Q: What is the target?

A: It is IscA2, a mitochondrial iron-sulfur cluster biosynthesis protein from Andalucia godoyi: MMRFSRRFATLVSSSPDHIVLTPNCVSRLLKVTELKPTKYLRLAVQGGGCSGFSYVFSLEKGPNDDDIVVERQGARVVVDEGSMSLVRGSTVDFVEDMKSRSFQVTVNPNADFTCSCGTSFGLKV

Q: The binder starts as this nanobody: QVQLQESGGGLVQPGGSLRLSCAASGTISKYRALGWYRQAPGKERELVASIADDSMRAYAESVEGRFTISRDNVKNTLYLQMNSLKPEDTAMYYCRDNSGKSWGQGTQVTVSS

The two are predicted to dock like this:
């Protein structure tokens, strides 16, 4: 039988049915939240700019009602239902290069465009 | 707090069309994905459509091809164009941003002959 109420966030495992958390994402999230009360990494999709949208990451203490919490090895990424519909099947990674270190969404099957040169996307990583 | 106000519902015959509007106050709605949800009597609330911008939209399978979600970033307003309406589309419709904290009062859509 179907659930009676969704007054609490839904906890799911990292998978392509929702989002995939890479080992780098897991390790970094656990490290940065080790001594903080904010244990959840919120991923939200926002519209912005003339031709693009972006992903917003922030640390939070817990999920809201109807959020989906994606978990892997204790690391938790929380996504609202609307944003999940837009990022489903994506991979969340922690990327380090010489100039920046950040959480990023890579490989989003719902994105409409990619740069043909491979250097930029409307999703902004 | 962002405030959301739905409008545009009403009574319509099967096959008819309606356009729902959601006016959002505050700048946070300009940066967040928005969605339309619906709740029929005795059913759980379900996501109908979501949008980040014109290039990133998603629809429930039951409405794909019939409904179109859009947003006007200047007016900070979300729209749902509903075409080819069916009795099973009868529900209270709500808009919500991706913060998960704001629900409006909803607007009723009733599709009956």
């Amino acid at each position: 039988m179907m659930r009676f109420s969704r007054r609490f966030a839904t906890l799911v495992s990292s998978s392509p049915d929702h989002i995939v958390l890479t080992p780098n994402c897991v390790s970094r999230l656990l490290k940065v939240t080790e001594l903080k009360p904010t244990k959840y990494l919120r991923l939200a999709v926002q519209g912005g700019g003339c031709s693009g949208f972006s992903y917003v990451f922030s640390l939070e203490k817990g999920p809201n009602d109807d959020d989906i919490v994606v978990e892997r090895q204790g690391a938790r990424v929380v996504v609202d239902e609307g944003s999940m519909s837009l990022v489903r099947g994506s991979t969340v990674d922690f990327v380090e290069d010489m100039k920046s270190r950040s959480f990023q969404v890579t490989v989003n099957p719902n994105a409409d465009f990619t740069c043909s040169c491979g250097t930029s996307f409307g999703l902004k990583v | 707090q962002v405030q959301l106000q739905e409008s545009g519902g009403g009574l319509v015959q099967p096959g008819g069309s309606l356009r729902l509007s959601c006016a959002a106050s505050g700048t946070i709605s300009k940066y967040r994905a928005l969605g339309w949800y619906r709740q029929a009597p005795g059913k759980e609330r379900e996501l109908v459509a979501s949008i980040a911008d014109d290039s990133m939209r998603a629809y429930a399978e039951s409405v794909e091809g019939r409904f179109t979600i859009s947003r006007d970033n200047v007016k900070n307003t979300l729209y749902l164009q509903m075409n080819s309406l069916k009795p099973e589309d009868t529900a209270m419709y709500y808009c919500r941003d991706n913060s998960g904290k704001s629900w409006g009062q909803g607007t009723q859509v009733t599709v009956s002959s």

Where is its site on the target?

A: With both chains numbered sequentially, the site spans the target's strand residues Val45 to Gly47 and Phe53, helical residues from Glu81 to Leu86, and nearby loops, including Asn108 to Phe113. All structures and outcomes here come from computer prediction, not measurement.

Q: The first mutant changes the binder's Asp54 to Asn and Met56 to Leu, both in CDR2. The starting design has no reliable pose, so their contacts are unknown. What happens?

A: It comes out ahead in the prediction and becomes the baseline. Leu56 rests against the target's Phe53, Leu86, Asn110 and Ala111, while Asn54 makes no lasting contact. Leucine plausibly suits this largely hydrophobic patch, though the replacements are not tested separately.

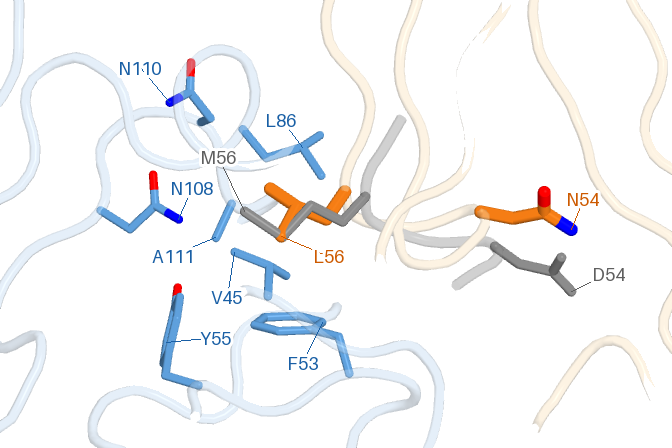
Met56 to Leu and Asp54 to Asn near target Phe53 and Leu86, with old side chains gray, new ones orange and target residues blue. The close-ups each come from a single predicted structure, whose polar contacts are dashed; a bond that most other predictions lack is treated as absent in the text.

Q: What about Ser50 to Met with Leu56 to Tyr? Ser50 hydrogen-bonds to the target's Ser85 and touches its Leu86, which Leu56 also contacts.

A: This mutant falls far behind, with no dependable pose. Methionine lacks serine's hydroxyl, and tyrosine may be too bulky for the patch.

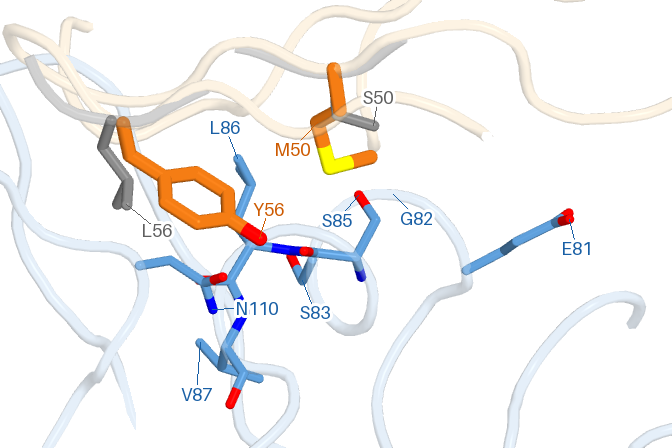
Leu56 to Tyr and Ser50 to Met, overlaid on the earlier pose, near target Ser85 and Leu86.

Q: And Arg32 to Gly in CDR1, with Arg57 to Gln? Arg32 grazes target residues Ala44 to Gly47, and Arg57 grazes Leu86.

A: The prediction is about level, so the baseline stays. Similar faint contacts persist, and the binder's Asn98 now meets the target's Asp80. Neither arginine appears essential.

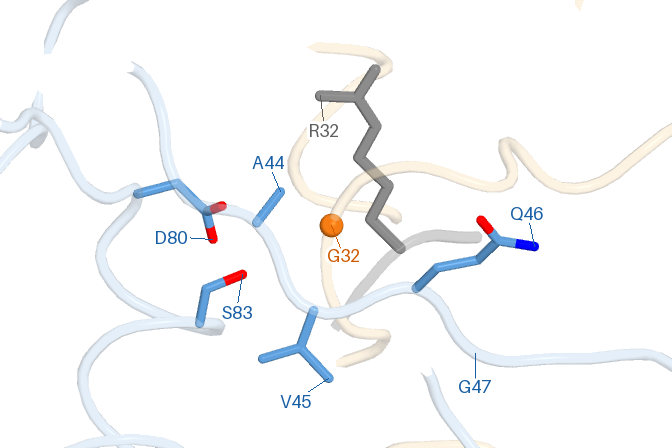
Arg32 to Gly beside target Val45, Gln46 and Gly47.

Q: Suppose Arg32 goes to Phe and Ser55 to Lys. Like Arg32, Ser55 only brushes the target, in its case at Ser51, Phe53 and Asn110 to Asp112.

A: The two designs finish roughly even, and neither replacement is kept. Lys55 forms a backbone hydrogen bond with the target's Asp112 and lies against Phe113, while the binder's Asn98 bonds to the backbone of Val45. These added contacts bring no evident benefit.

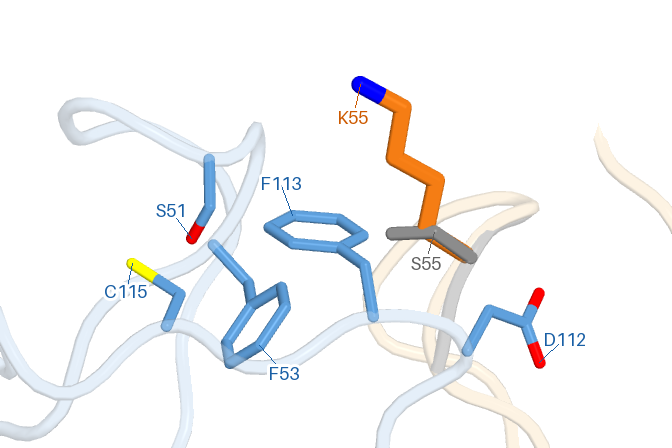
Ser55 to Lys near target Asp112 and Phe113.

Q: How do Ala33 to Val and, in CDR3, Asn98 to Phe fare? Ala33 shares a backbone hydrogen bond with the target's Val45, and Asn98 touches its Gly82.

A: The mutant comes out ahead, and both replacements join the baseline. Val33 nestles against the target's Val45, Gly82 and Leu86, and Phe98 covers Glu81 and Gly82. The binder's Tyr31 now lies on Gly47 and Gly48, and its Tyr37 hydrogen-bonds to Glu81, which its Leu47 leaves. Fuller nonpolar packing probably helps, though the credit cannot be divided.

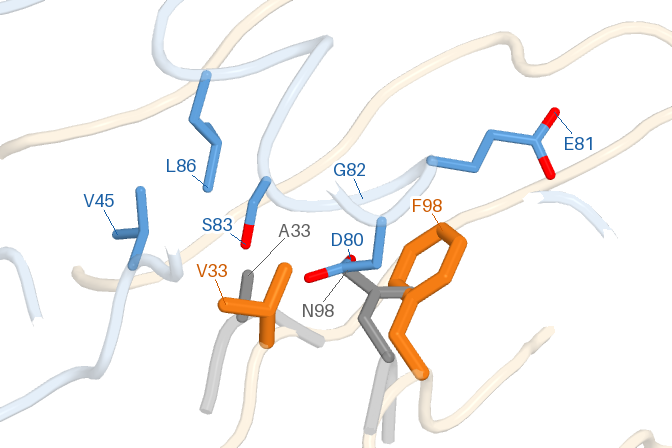
Ala33 to Val and Asn98 to Phe near target Val45, Glu81, Gly82 and Leu86.

Q: What of Ala52 to Ser alone? Ala52 lightly touches the target's Val45, Gly47, Phe53 and Leu86.

A: It lands far behind, and the pose becomes uncertain. A hydroxyl is probably costly in such tight, nonpolar surroundings. Light contact need not mean a position is free to vary.

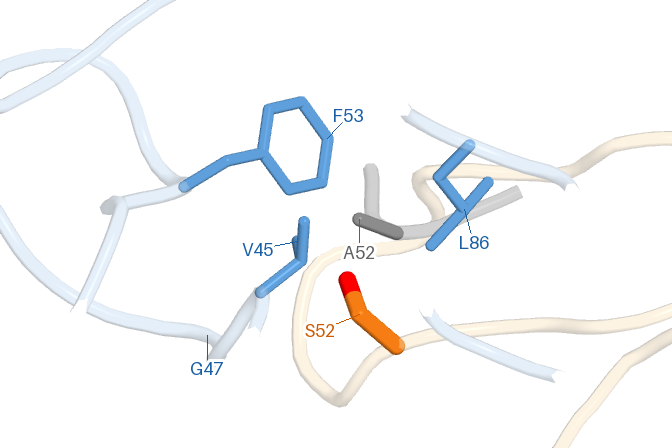
Ala52 to Ser amid target Val45, Gly47, Phe53 and Leu86.

Q: Take Val33 to Ala, Ser55 to Gly and Leu56 to Phe. Val33 and Leu56 both contact the target's Leu86, and Ser55 now hydrogen-bonds to its Ser51 backbone.

A: The prediction puts this well behind, without a settled pose. Reduced packing at 33, a looser backbone at 55 or a poorly fitting ring at 56 could each contribute.

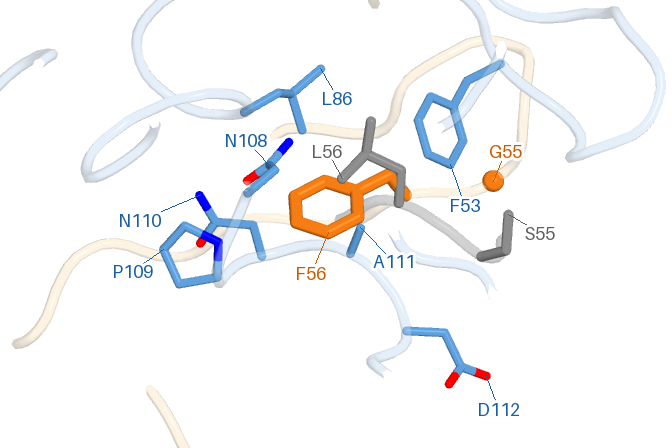
Leu56 to Phe and Ser55 to Gly, overlaid on the earlier pose, near target Phe53, Leu86 and Asn110.

Q: And Tyr31 to Ser, Ile51 to Leu and Ala52 to Leu? Tyr31 lies on the target's Gly47 and Gly48, bonding backbone to backbone with Gly47. Ile51 and Ala52 both skim Leu86.

A: This mutant trails by a wide margin and has no reliable pose. Leucine may overfill the space at 52, which would fit a preference for alanine, but the other replacements could matter too.

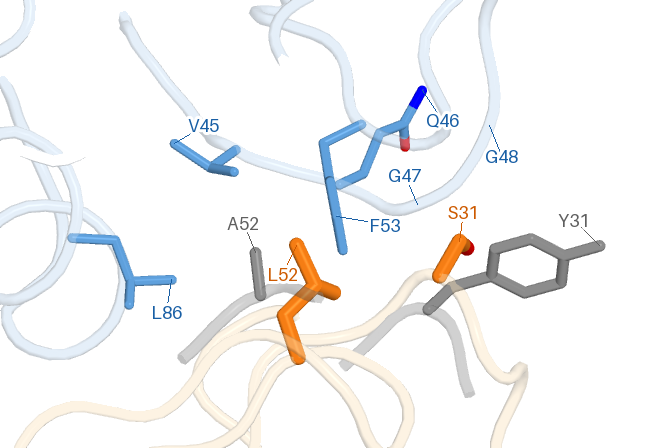
Ala52 to Leu and Tyr31 to Ser near target Val45, Gly47 and Phe53.

Q: What follows from Ile51 to Thr, Asp53 to Tyr and Leu56 to Ile? Ile51 skims the target's Leu86, Asp53 touches Gly52, and Leu56 sits on the Phe53 patch.

A: It comes out far behind, with no clear placement. Tyrosine may crowd the target's glycine-rich loop, and isoleucine branches closer to the backbone than leucine, perhaps spoiling the fit.

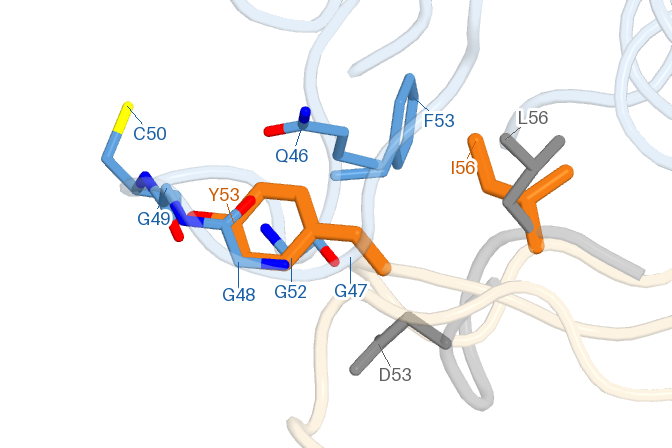
Leu56 to Ile and Asp53 to Tyr, overlaid on the earlier pose, near target Gly52 and Phe53.

Q: How about Asp53 to Glu with Arg57 to Thr? Asp53 rests on the target's Gly52, while Arg57 brushes Leu86 and Asn110.

A: The baseline stays far ahead, and the mutant's pose is unresolved. Glutamate keeps the charge, so its extra length may be the trouble, although threonine could share the blame.

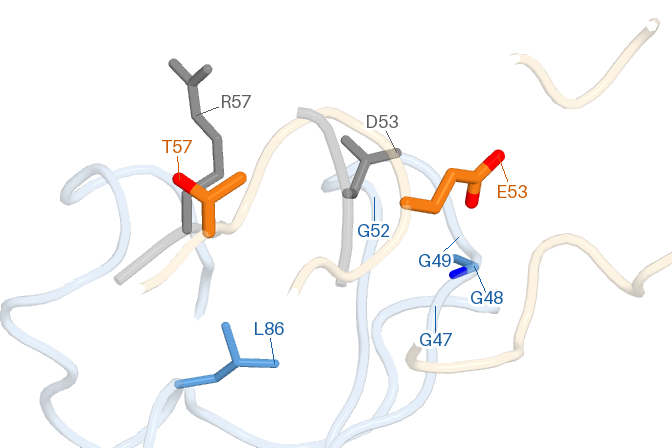
Asp53 to Glu and Arg57 to Thr near target Gly52 and Leu86.

Q: What does Gly100 to Thr do? This CDR3 glycine has no consistent target contact.

A: It moves ahead in the prediction and is carried forward. Thr100 makes no consistent contact either. The binder's Arg45 loses both a salt bridge to the target's Asp66 and a like-charge approach to its Arg7, and Phe98 leaves Glu81. The contacts do not clearly explain the gain.

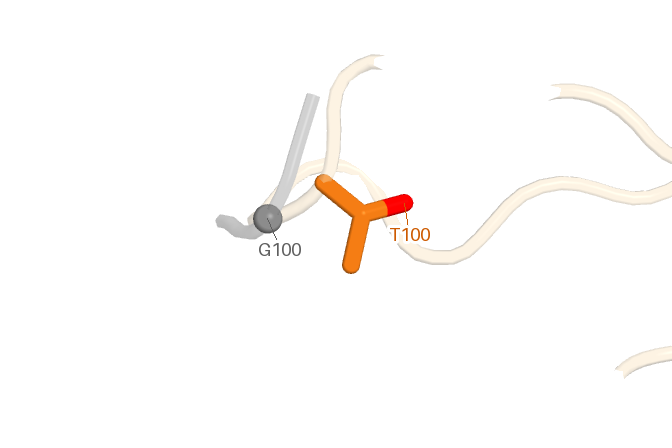
Gly100 to Thr, with no target residue near enough to draw.

Q: Consider Tyr31 to Leu with Ser99 to Arg. Tyr31 lies over the target's Gly47 and Gly48, while Ser99 has no stable contact.

A: This comes out behind. Leu31 keeps its contact and backbone bond with Gly47 but loses Gly48, and Arg99 finds no steady partner. Phe98 regains Glu81, and the binder's Lys101 bonds to the target's Asp65 backbone. Either replacement could be responsible.

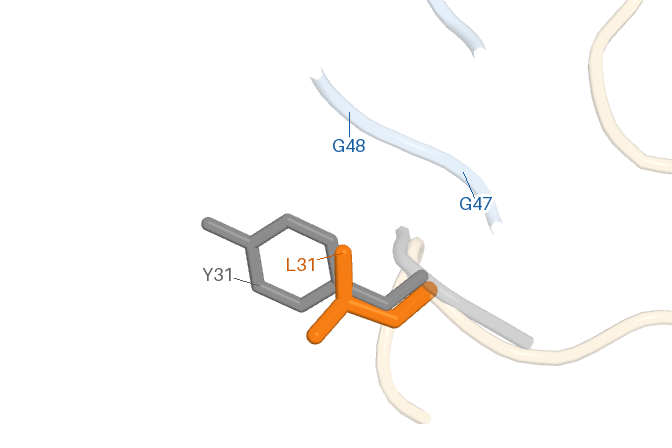
Tyr31 to Leu beside target Gly47 and Gly48.

Q: And Lys30 to Thr with Ser50 to Trp? Lys30 grazes the target's Gly47 and Gly48, and Ser50 bonds to its Ser85.

A: The mutant drops far behind, and no convincing pose remains. Tryptophan probably cannot fit where serine meets the helix.

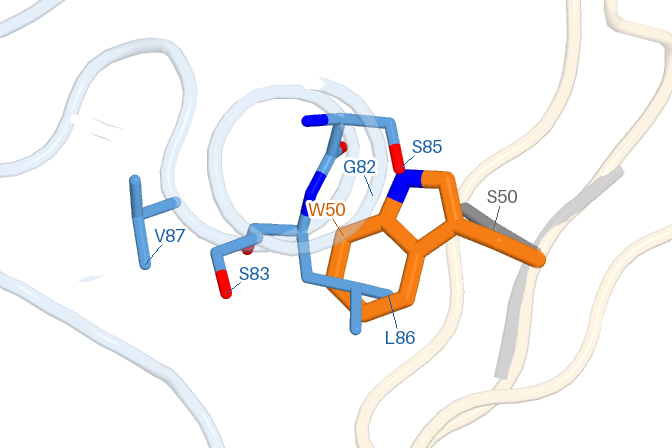
Ser50 to Trp, overlaid on the earlier pose, near target Ser85 and Leu86.

Q: What about Tyr31 to Phe, Ser50 to Ile and Ser55 to Arg? Tyr31 contacts the target's Gly47 and Gly48, Ser50 bonds to Ser85, and Ser55 bonds to the backbones of Ser51 and Asp112.

A: It finishes far behind, its pose uncertain. Every larger residue tried at 50 accompanies such a drop, suggesting a need for serine's size and hydroxyl, though none is tested alone.

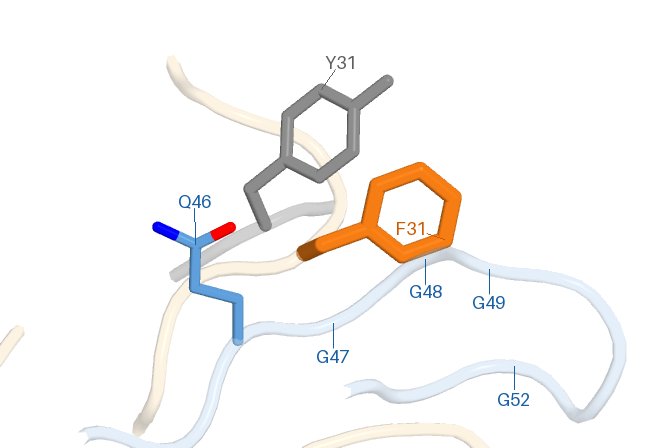
Tyr31 to Phe, overlaid on the earlier pose, near target Gly47 and Gly48.

Q: How does Lys30 to Arg do by itself? The lysine just reaches the target's Gly47 and Gly48.

A: The prediction is essentially unchanged, and the baseline holds. Arg30 keeps the same charge and faint contacts, while Phe98 touches Glu81 again.

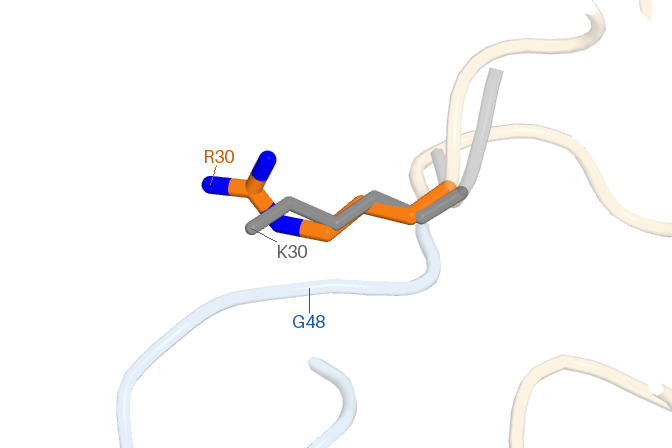
Lys30 to Arg near target Gly48.

Q: And Asp53 to Ser? In this baseline, Asp53 lies against the target's Gly52 and Phe53.

A: Serine comes out behind. It retains Gly52 but loses Phe53. Taken with the glutamate and tyrosine mutants, this suggests that aspartate's particular size and shape suit the loop.

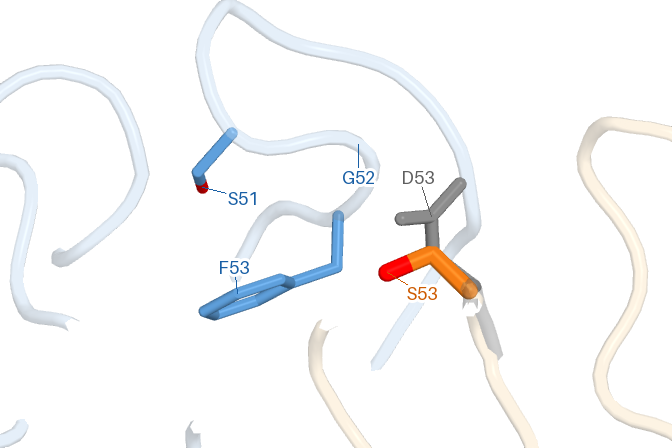
Asp53 to Ser beside target Gly52 and Phe53.

Q: What happens with Lys30 to Arg, Tyr31 to Leu and Arg32 to His? Lys30 grazes the target's glycines 47 and 48, Tyr31 rests on them, and Arg32 now has no steady contact.

A: The combination comes out ahead and is kept. Arg30 still grazes the glycines, Leu31 retains only the Gly47 backbone bond, His32 has no steady partner, and Phe98 regains Glu81. The contacts leave the gain unexplained, but Leu31 is evidently acceptable in this company.

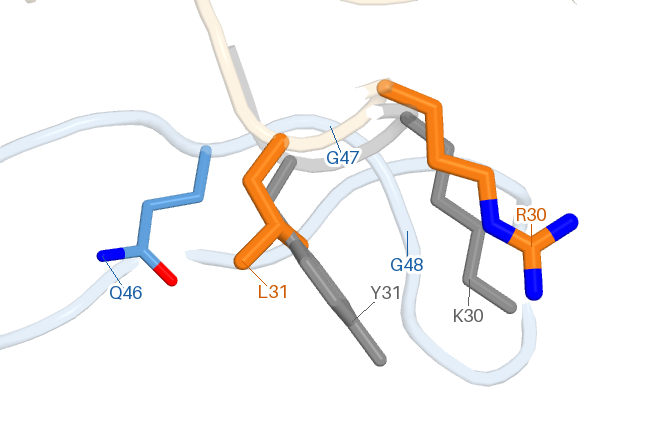
Tyr31 to Leu and Lys30 to Arg near target Gln46, Gly47 and Gly48.

Q: Which design is best overall?

A: That one, which comes out far ahead of the start, although its predicted interface is only moderately confident: QVQLQESGGGLVQPGGSLRLSCAASGTISRLHVLGWYRQAPGKERELVASIADNSLRAYAESVEGRFTISRDNVKNTLYLQMNSLKPEDTAMYYCRDFSTKSWGQGTQVTVSS

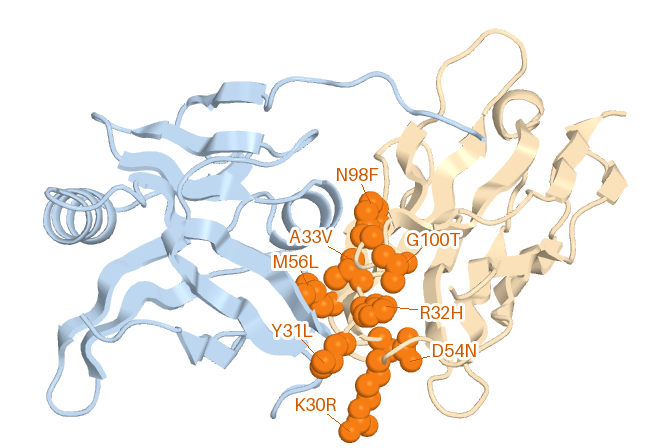
The whole final complex, with the target pale blue, the binder pale orange and side chains that differ from the start as orange spheres.

Q: What does this target want from a binder?

A: The predictions favor closely fitted nonpolar side chains around the target's Val45, Phe53 and Leu86: Val33, Leu56 and a small Ala52, with Ala58 also touching Leu86. Along the target's helix, they favor the binder's Phe98 over Glu81 and Gly82, with hydrogen bonds from Tyr37 to Glu81 and from Ser50 to Ser85. The binder's Asp53 suits the Gly52 loop, while backbone bonds tie its positions 31 and 55 to the target's Gly47 and Asp112. Position 32 tolerates varied side chains.

The predictions disfavor serine at binder positions 52 and 53. From combined replacements, and so less certainly, they also disfavor larger residues at 50, 52 and 53, and aromatic rings or isoleucine at 56.